Mutating a minibinder against a yeast rhodanese domain

The target was a rhodanese domain-containing protein from Saccharomycetales.

Target sequence: MSKPTVISPAILKSWLDSPSATLKVVVIDVRDEDRYGGHIRNSVNVPSSTFISAIPNLADQLQQTQARRIVFHCQLSQVRGPSCAGAYFRHIYGTPLQQEQEIYILQGGFSEWARQYGRENSVTENYKPQLYEQL

Starting minibinder: MLDFDKLSDEEMETFILMNPELMDGVFKYQMGEASRAELEEAIARNRRRALRKGVSRAQYERAISRILKKWEERARQ

Folding the sequences together gives this model.
Amino acid sequence: MSKPTVISPAILKSWLDSPSATLKVVVIDVRDEDRYGGHIRNSVNVPSSTFISAIPNLADQLQQTQARRIVFHCQLSQVRGPSCAGAYFRHIYGTPLQQEQEIYILQGGFSEWARQYGRENSVTENYKPQLYEQL
Amino acid sequence: MLDFDKLSDEEMETFILMNPELMDGVFKYQMGEASRAELEEAIARNRRRALRKGVSRAQYERAISRILKKWEERARQ
């Protein structure tokens, strides 16, 4: 498996709209206090402040549930998301999970997701448009 | 238009972190990828941006204190 790959919101949206039993997608939201204004439906929040110590348990849980496409993001996917994706990749490097999992970074983070899909209840929960559409 | 006097603590915290320079800066500092001076500059930039948007200094200081305390408590776990 190659290094983490950047994907667009449209690609992730298409995966969430048409779930695959063999290519199970799990979204890992590494935001901290800046998560309050909404999140991708069914995403797992593993805050960046504790992410490194959480990696072993996260990898075990993702393996047990046979997660295949692991998509990381933060608010803009410029610092926290890529760093956490890289740390996760380094954890699985040289293990069986390296061949079983594809690691992705969501381009533009939650901010760009919210701009495109924030009001779509099927894929976004608890969206607060006053926090995103006023910026 | 946001009325900053009516925002909850959580809403104010989210607002000042929408451009994530502070949380990204704290993260880099904790990872050893940024100096203390770089963290302090990230805080200063975040403060200037919030004040420019109309957040009062008192509102900002309350929010940043709560954010950093939560971050410190979470990092101990």

All structures and outcomes here are computed predictions, and none was checked by experiment.

The first step made F27E and Q30L in the binder. Phe27, on helix 2, had nestled among the target's Ser48, Arg80, Ser83 and Cys84, while Gln30 only grazed its Ser49. The variant ranked far lower, and the starting design stayed. No reliable binding arrangement emerged. Putting a charge where an aromatic ring had sat was the likelier problem, though neither mutation was tried alone.

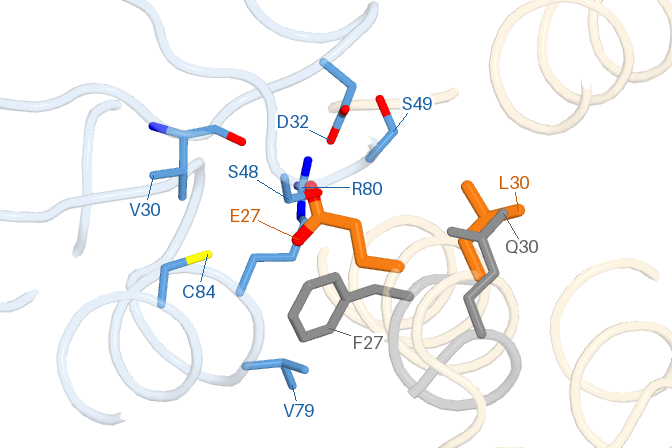
F27E and Q30L are overlaid on the earlier pose near target Ser48, Ser49 and Arg80, with old side chains gray, new ones orange and target residues blue. Throughout, dashed lines are the polar contacts of just the one model drawn; some don't hold up in repeat predictions, and the text doesn't count them.

Step 2 made T14A on helix 1, where threonine had touched the target's Tyr36 and Leu131. The variant ranked higher and became the best design so far. Alanine kept the Tyr36 contact, binder Met18 took up target Leu131, and binder Trp71 gained a hydrogen bond to target Glu33. A smaller side chain may have let the helix settle more comfortably.

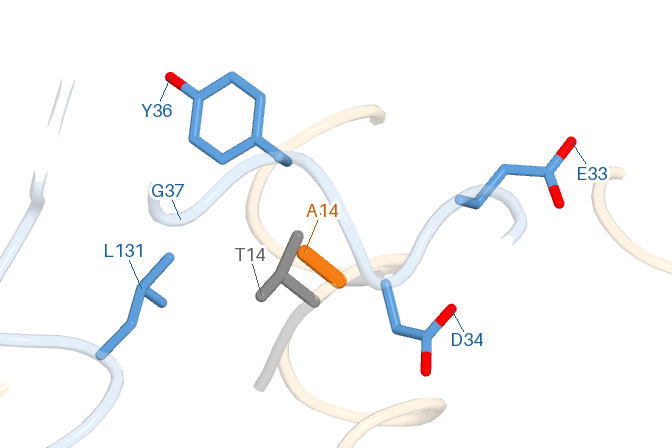
T14A is shown with target Tyr36 and Leu131.

Step 3 tried L2Y in the N-terminal loop, where leucine lay against the target's Gln130 and Gln134. The ranking held about level, so leucine stayed. Tyrosine kept those partners and reached target Leu131, hydrogen bonding to its backbone. Extra contacts from a probably flexible end seemed to be worth little.

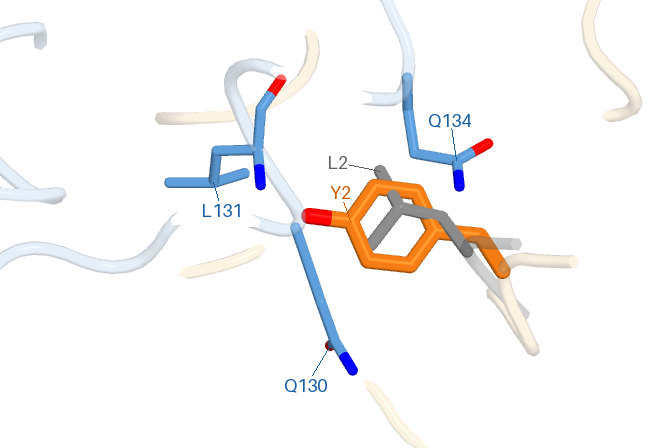
L2Y is shown with target Gln130, Leu131 and Gln134.

Step 4 combined E13S and M23E. Binder Glu13 had brushed the target's Glu33, and Met23 had rested on its Asp32 and Arg80. The modelled interaction got weaker, and both were dropped. Ser13 made no lasting contact. Glu23 formed a salt bridge with Arg80 and hydrogen bonds to the target's backbone, but sat near its Asp32 and Asp34, where repulsion may have outweighed those gains.

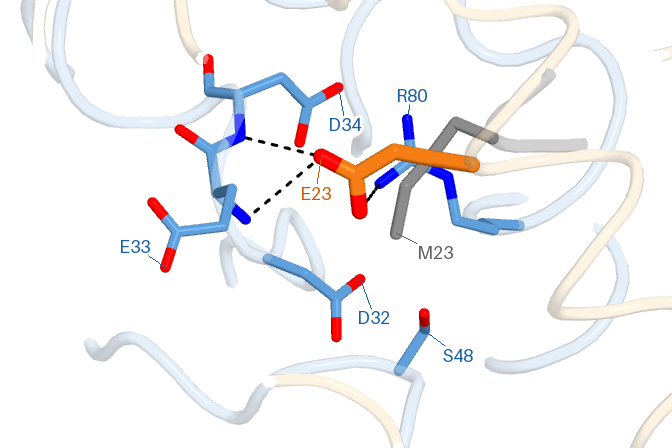
M23E is shown with target Asp32, Glu33, Asp34 and Arg80.

In step 5, D24S replaced a helix 2 aspartate that touched the target's Val79 and formed a salt bridge with its Arg80. This was predicted to diminish binding and was not kept. Serine still met Val79 but could not supply the opposite charge, suggesting that the salt bridge mattered.

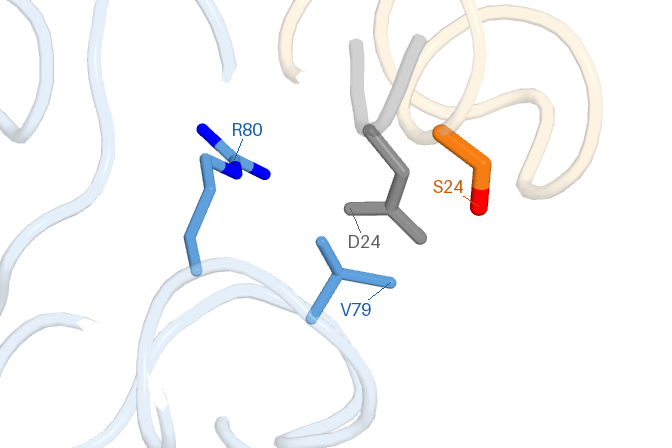
D24S is shown with target Val79 and Arg80.

Step 6 paired L17A with M31R. Binder Leu17 had pressed against the target's Glu33 and Asp34, and Met31 against its Ile52. The pair outperformed the best design so far by a wide margin in silico and was carried forward. Ala17 kept both neighbours, while Arg31 only skimmed target Ile52 and Ser83. Binder Glu11 gained a hydrogen bond to target Tyr36, and binder Ile67 reached target Glu33. Removing greasy bulk beside two acids plausibly helped, but the credit could not be divided.

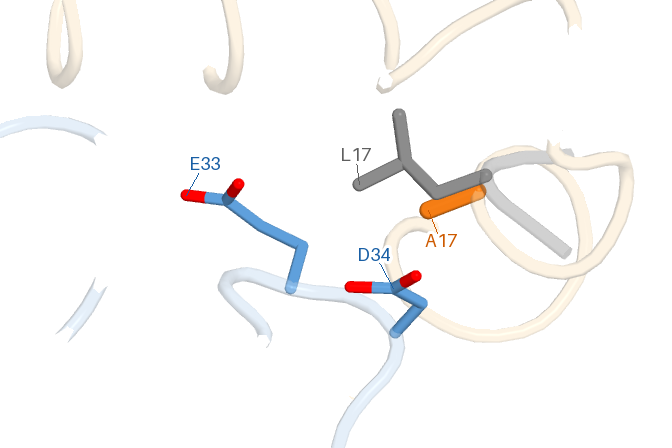
L17A is shown with target Glu33 and Asp34.

Step 7 introduced M18Y and R74N. Binder Met18 had contacted the target's Asp34, Tyr132 and Leu135. Arg74, on helix 4, had a salt bridge to its Glu33 and contacts with Ser49 and Thr50. The variant ranked far lower and was discarded. Asn74 kept the Ser49 hydrogen bond but lost the salt bridge. Tyr18 traded Asp34 for Leu131, and binder Leu2 and Phe15 lost nearby contacts. The missing charge, the rigid ring or both could have been responsible.

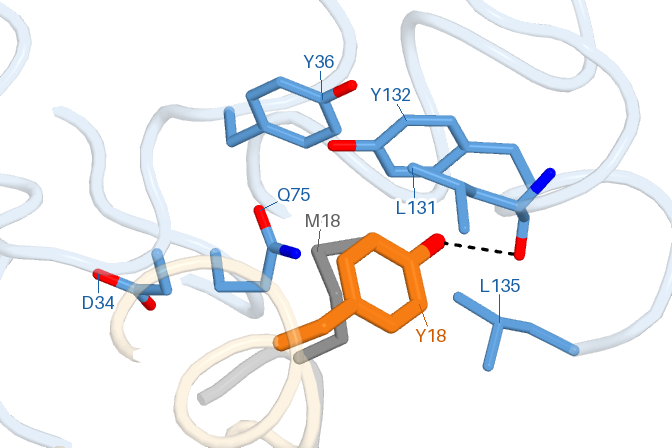
M18Y is shown with target Asp34, Leu131, Tyr132 and Leu135.

Step 8 applied L2Y to the updated binder, whose Leu2 still touched target Gln130 and Gln134. Predicted binding was essentially unchanged, and the mutation was left out. The hydrogen bond to target Leu131's backbone reappeared, again without evident benefit.

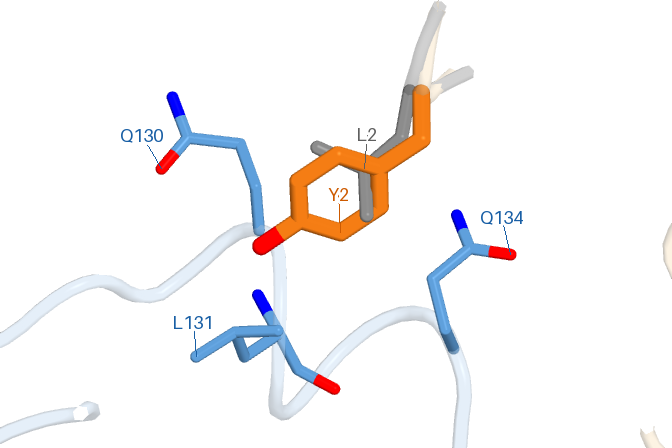
L2Y is drawn beside target Gln130, Leu131 and Gln134.

Step 9 made M1L at the binder's tip, which only grazed the target's Gln134. The variant ranked about the same and was not adopted. Leucine made the same glancing contact, as might be expected at the interface's edge.

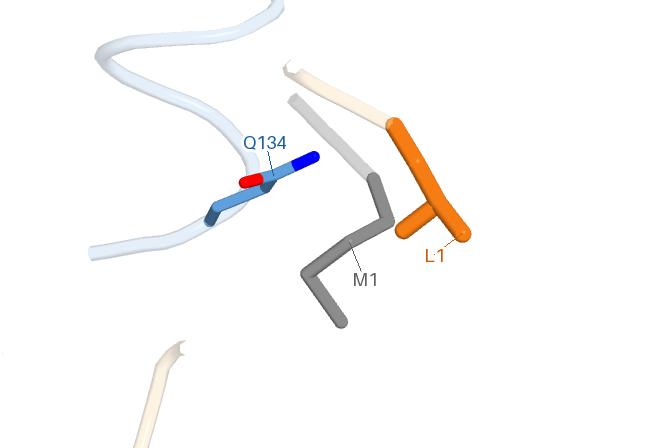
M1L is shown with target Gln134.

Step 10 combined L2Y, V26L and R45K. Binder Leu2 had touched target Gln130 and Gln134, whereas Val26 on helix 2 and Arg45 on helix 3 had no lasting target partners. Together they were predicted to boost binding, and all were kept. Tyr2 touched only Gln130, Leu26 and Lys45 stayed off the target, and binder Phe27 regained a contact with target Cys84 lost in step 6. These contacts did not clearly explain the gain. Since L2Y alone had been neutral, a subtle adjustment within the binder was one possibility.

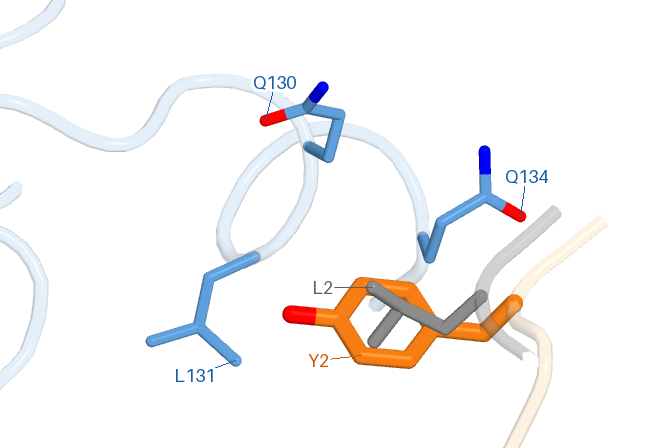
L2Y is shown near target Gln130, Leu131 and Gln134.

Step 11 made M18Y, F27Q and R31D. Binder Met18 had lain among the target's Gln75, Leu131, Tyr132 and Leu135, and Phe27 among its Ser48, Val79, Arg80, Ser83 and Cys84. Arg31 had hydrogen bonded to Ser83, close to the target's similarly charged Arg90. The modelled interaction became far weaker, and the set was rejected. Tyr18 kept only Tyr132 and Leu135, Gln27 kept only Arg80, and Asp31 had no steady partner despite its opposite charge to Arg90. Lost packing at both sites probably contributed.

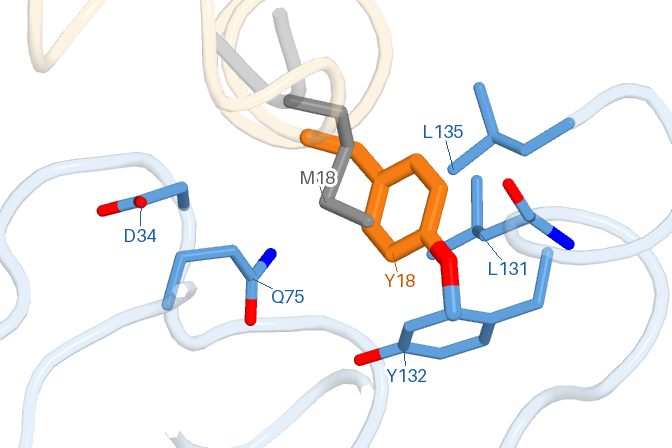
M18Y is shown with target Gln75, Leu131, Tyr132 and Leu135.

Step 12 brought together E11H, F27N and K70A. Binder Glu11 had hydrogen bonded to the target's Tyr36, Phe27 had occupied the patch around its Arg80, and Lys70 had brushed its Glu33. The variant underperformed badly in silico and was set aside. The complex could not be modelled with confidence. Another polar replacement for Phe27 pointed to the ring's importance, although the accompanying mutations prevented a firm conclusion.

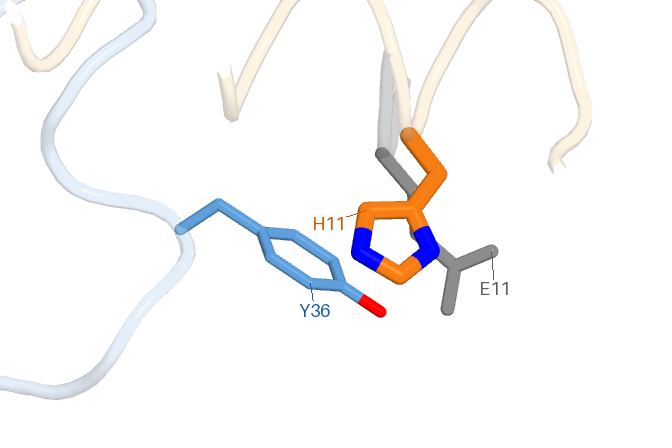
E11H is overlaid on the earlier pose beside target Tyr36.

Step 13 tried E13L and W71T. Binder Glu13 had sat near the target's like-charged Glu33. Trp71, on helix 4, had covered its Asp32 and Ser49 and hydrogen bonded to Glu33. The pair was expected to hurt binding greatly and was dropped. Leu13 touched Glu33 without the repulsion, but Thr71 no longer held any target contact. Losing the broad indole ring probably outweighed any electrostatic relief.

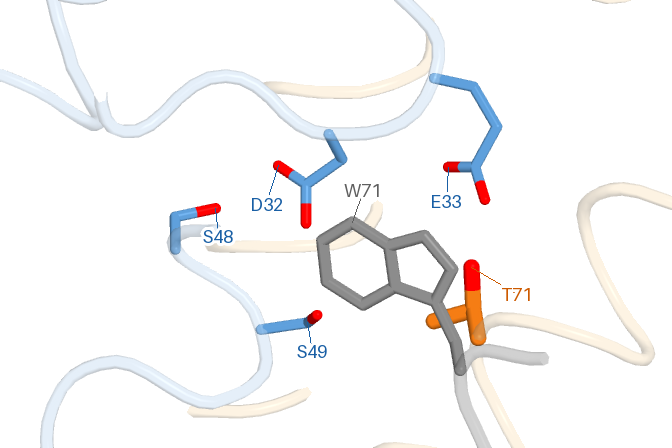
W71T is shown with target Asp32, Glu33 and Ser49.

Step 14 made M23H, replacing a methionine tucked between the target's Asp32, Asp34 and Arg80. It ranked far lower, so methionine remained. Histidine made no lasting contact and the binder shifted, losing contacts from helix 1 to target Tyr36, Leu131 and Leu135 while forming others to Gln130. Taken with step 4, this suggested that the site suited a flexible, uncharged side chain.

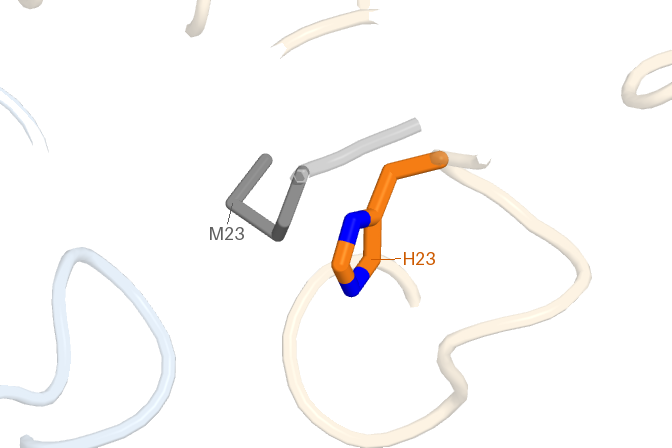
M23H is shown with the old binder laid onto the new pose and no target residue close enough to draw.

Step 15 changed helix 1 with E10L, F15I and M18Q. Binder Glu10 had touched the target's Tyr36, Phe15 its Leu131, and Met18 the cluster around its Tyr132. The variant fell far down the ranking and was discarded. No dependable placement was found. A polar glutamine may have suited that largely hydrophobic cluster poorly, but its effect was not isolated.

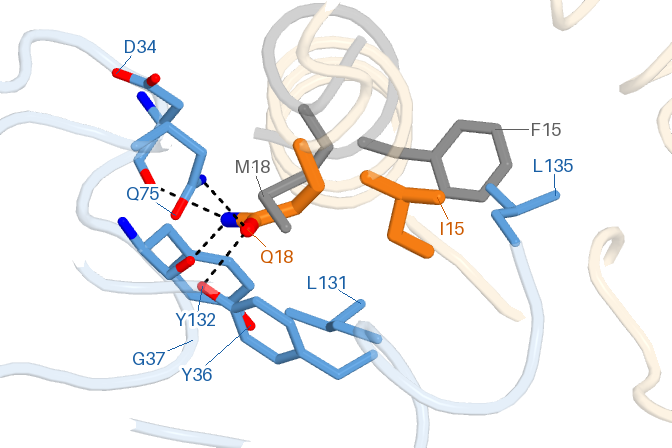
M18Q and F15I are shown with target Leu131, Tyr132 and Leu135.

Step 16 made K28R, where the binder's lysine leaned on target Val79. The modelled interaction scarcely changed, and lysine stayed. Arginine kept the contact, probably because both residues offer a similar hydrocarbon stem.

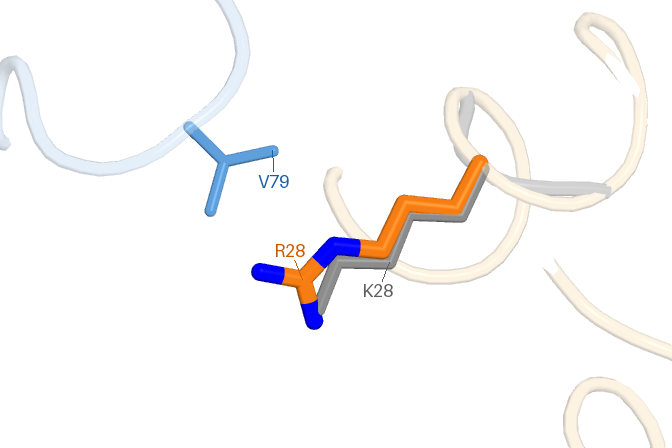
K28R is shown with target Val79.

Step 17 paired G25V with W71F. Binder Gly25 had no steady target contact, while Trp71 met target Asp32, Ser49 and Glu33. The variant underperformed in silico and was not kept. Val25 stayed off the target. Phe71 preserved the Asp32 and Ser49 contacts but lacked the ring NH needed to hydrogen bond to Glu33. That fitted a milder loss than with threonine, though valine could also have disturbed helix 2.

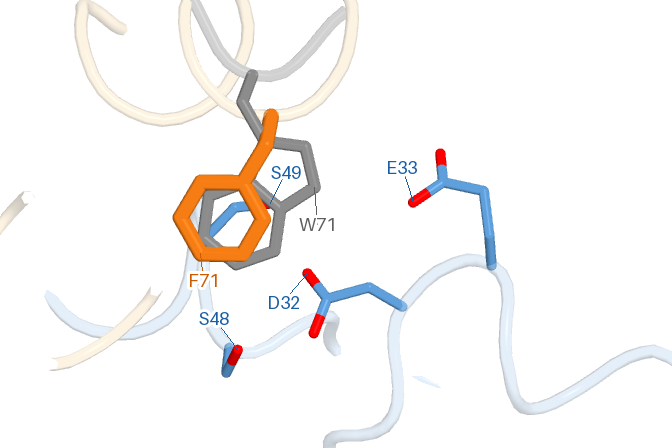
W71F is shown with target Asp32, Glu33 and Ser49.

Step 18 made F15Q, replacing a binder ring that rested on the target's Leu131. The ranking stayed about even, and phenylalanine was retained. Glutamine kept that contact and hydrogen bonded to target Gln134, so an aromatic ring seemed unnecessary here.

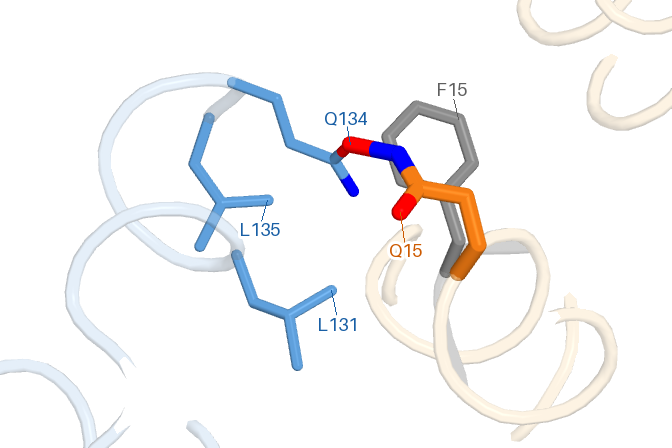
F15Q is shown with target Leu131 and Gln134.

The overall best design came from step 10 and carried L2Y, T14A, L17A, V26L, M31R and R45K. It ranked far higher than the start, with a confidently predicted interface.

Final minibinder: MYDFDKLSDEEMEAFIAMNPELMDGLFKYQRGEASRAELEEAIAKNRRRALRKGVSRAQYERAISRILKKWEERARQ

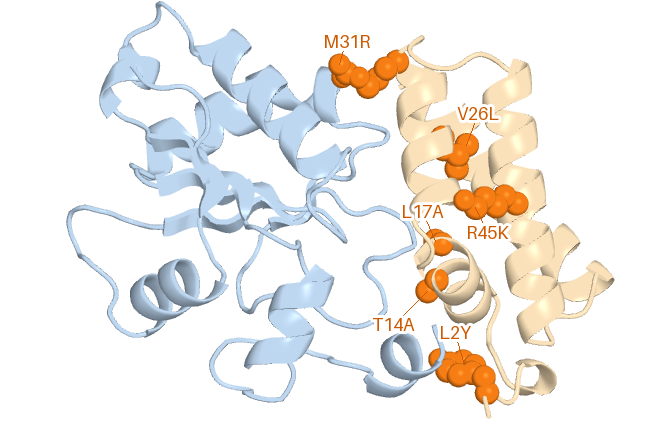
The final complex is shown with the target pale blue, the binder pale orange and side chains that differ from the start as orange spheres.

The predictions favored a binder whose helix 2 placed a flexible, uncharged Met23 between target Asp32, Asp34 and Arg80, an acidic Asp24 against Arg80, and an aromatic Phe27 in the patch from Ser48 to Cys84. On helix 1, they favored small residues at 14 and 17, facing target Tyr36 and the acidic Glu33 and Asp34, with a pliable, hydrophobic Met18 against Leu131, Tyr132 and Leu135. On helix 4, Trp71 supplied a broad ring and a hydrogen bond to target Glu33, and Arg74 supplied a complementary charge. Arg31 was retained beside target Ser83. Support for positions 17, 18, 27, 31, 71 and 74 came only from combined mutations, whereas binder positions 1, 2, 15 and 28 each tolerated an individual swap.

The predictions argued against polar replacements for Phe27, tyrosine or glutamine at 18, histidine or an acid at 23, shrinking Trp71, and removing the salt bridges from Asp24 or Arg74.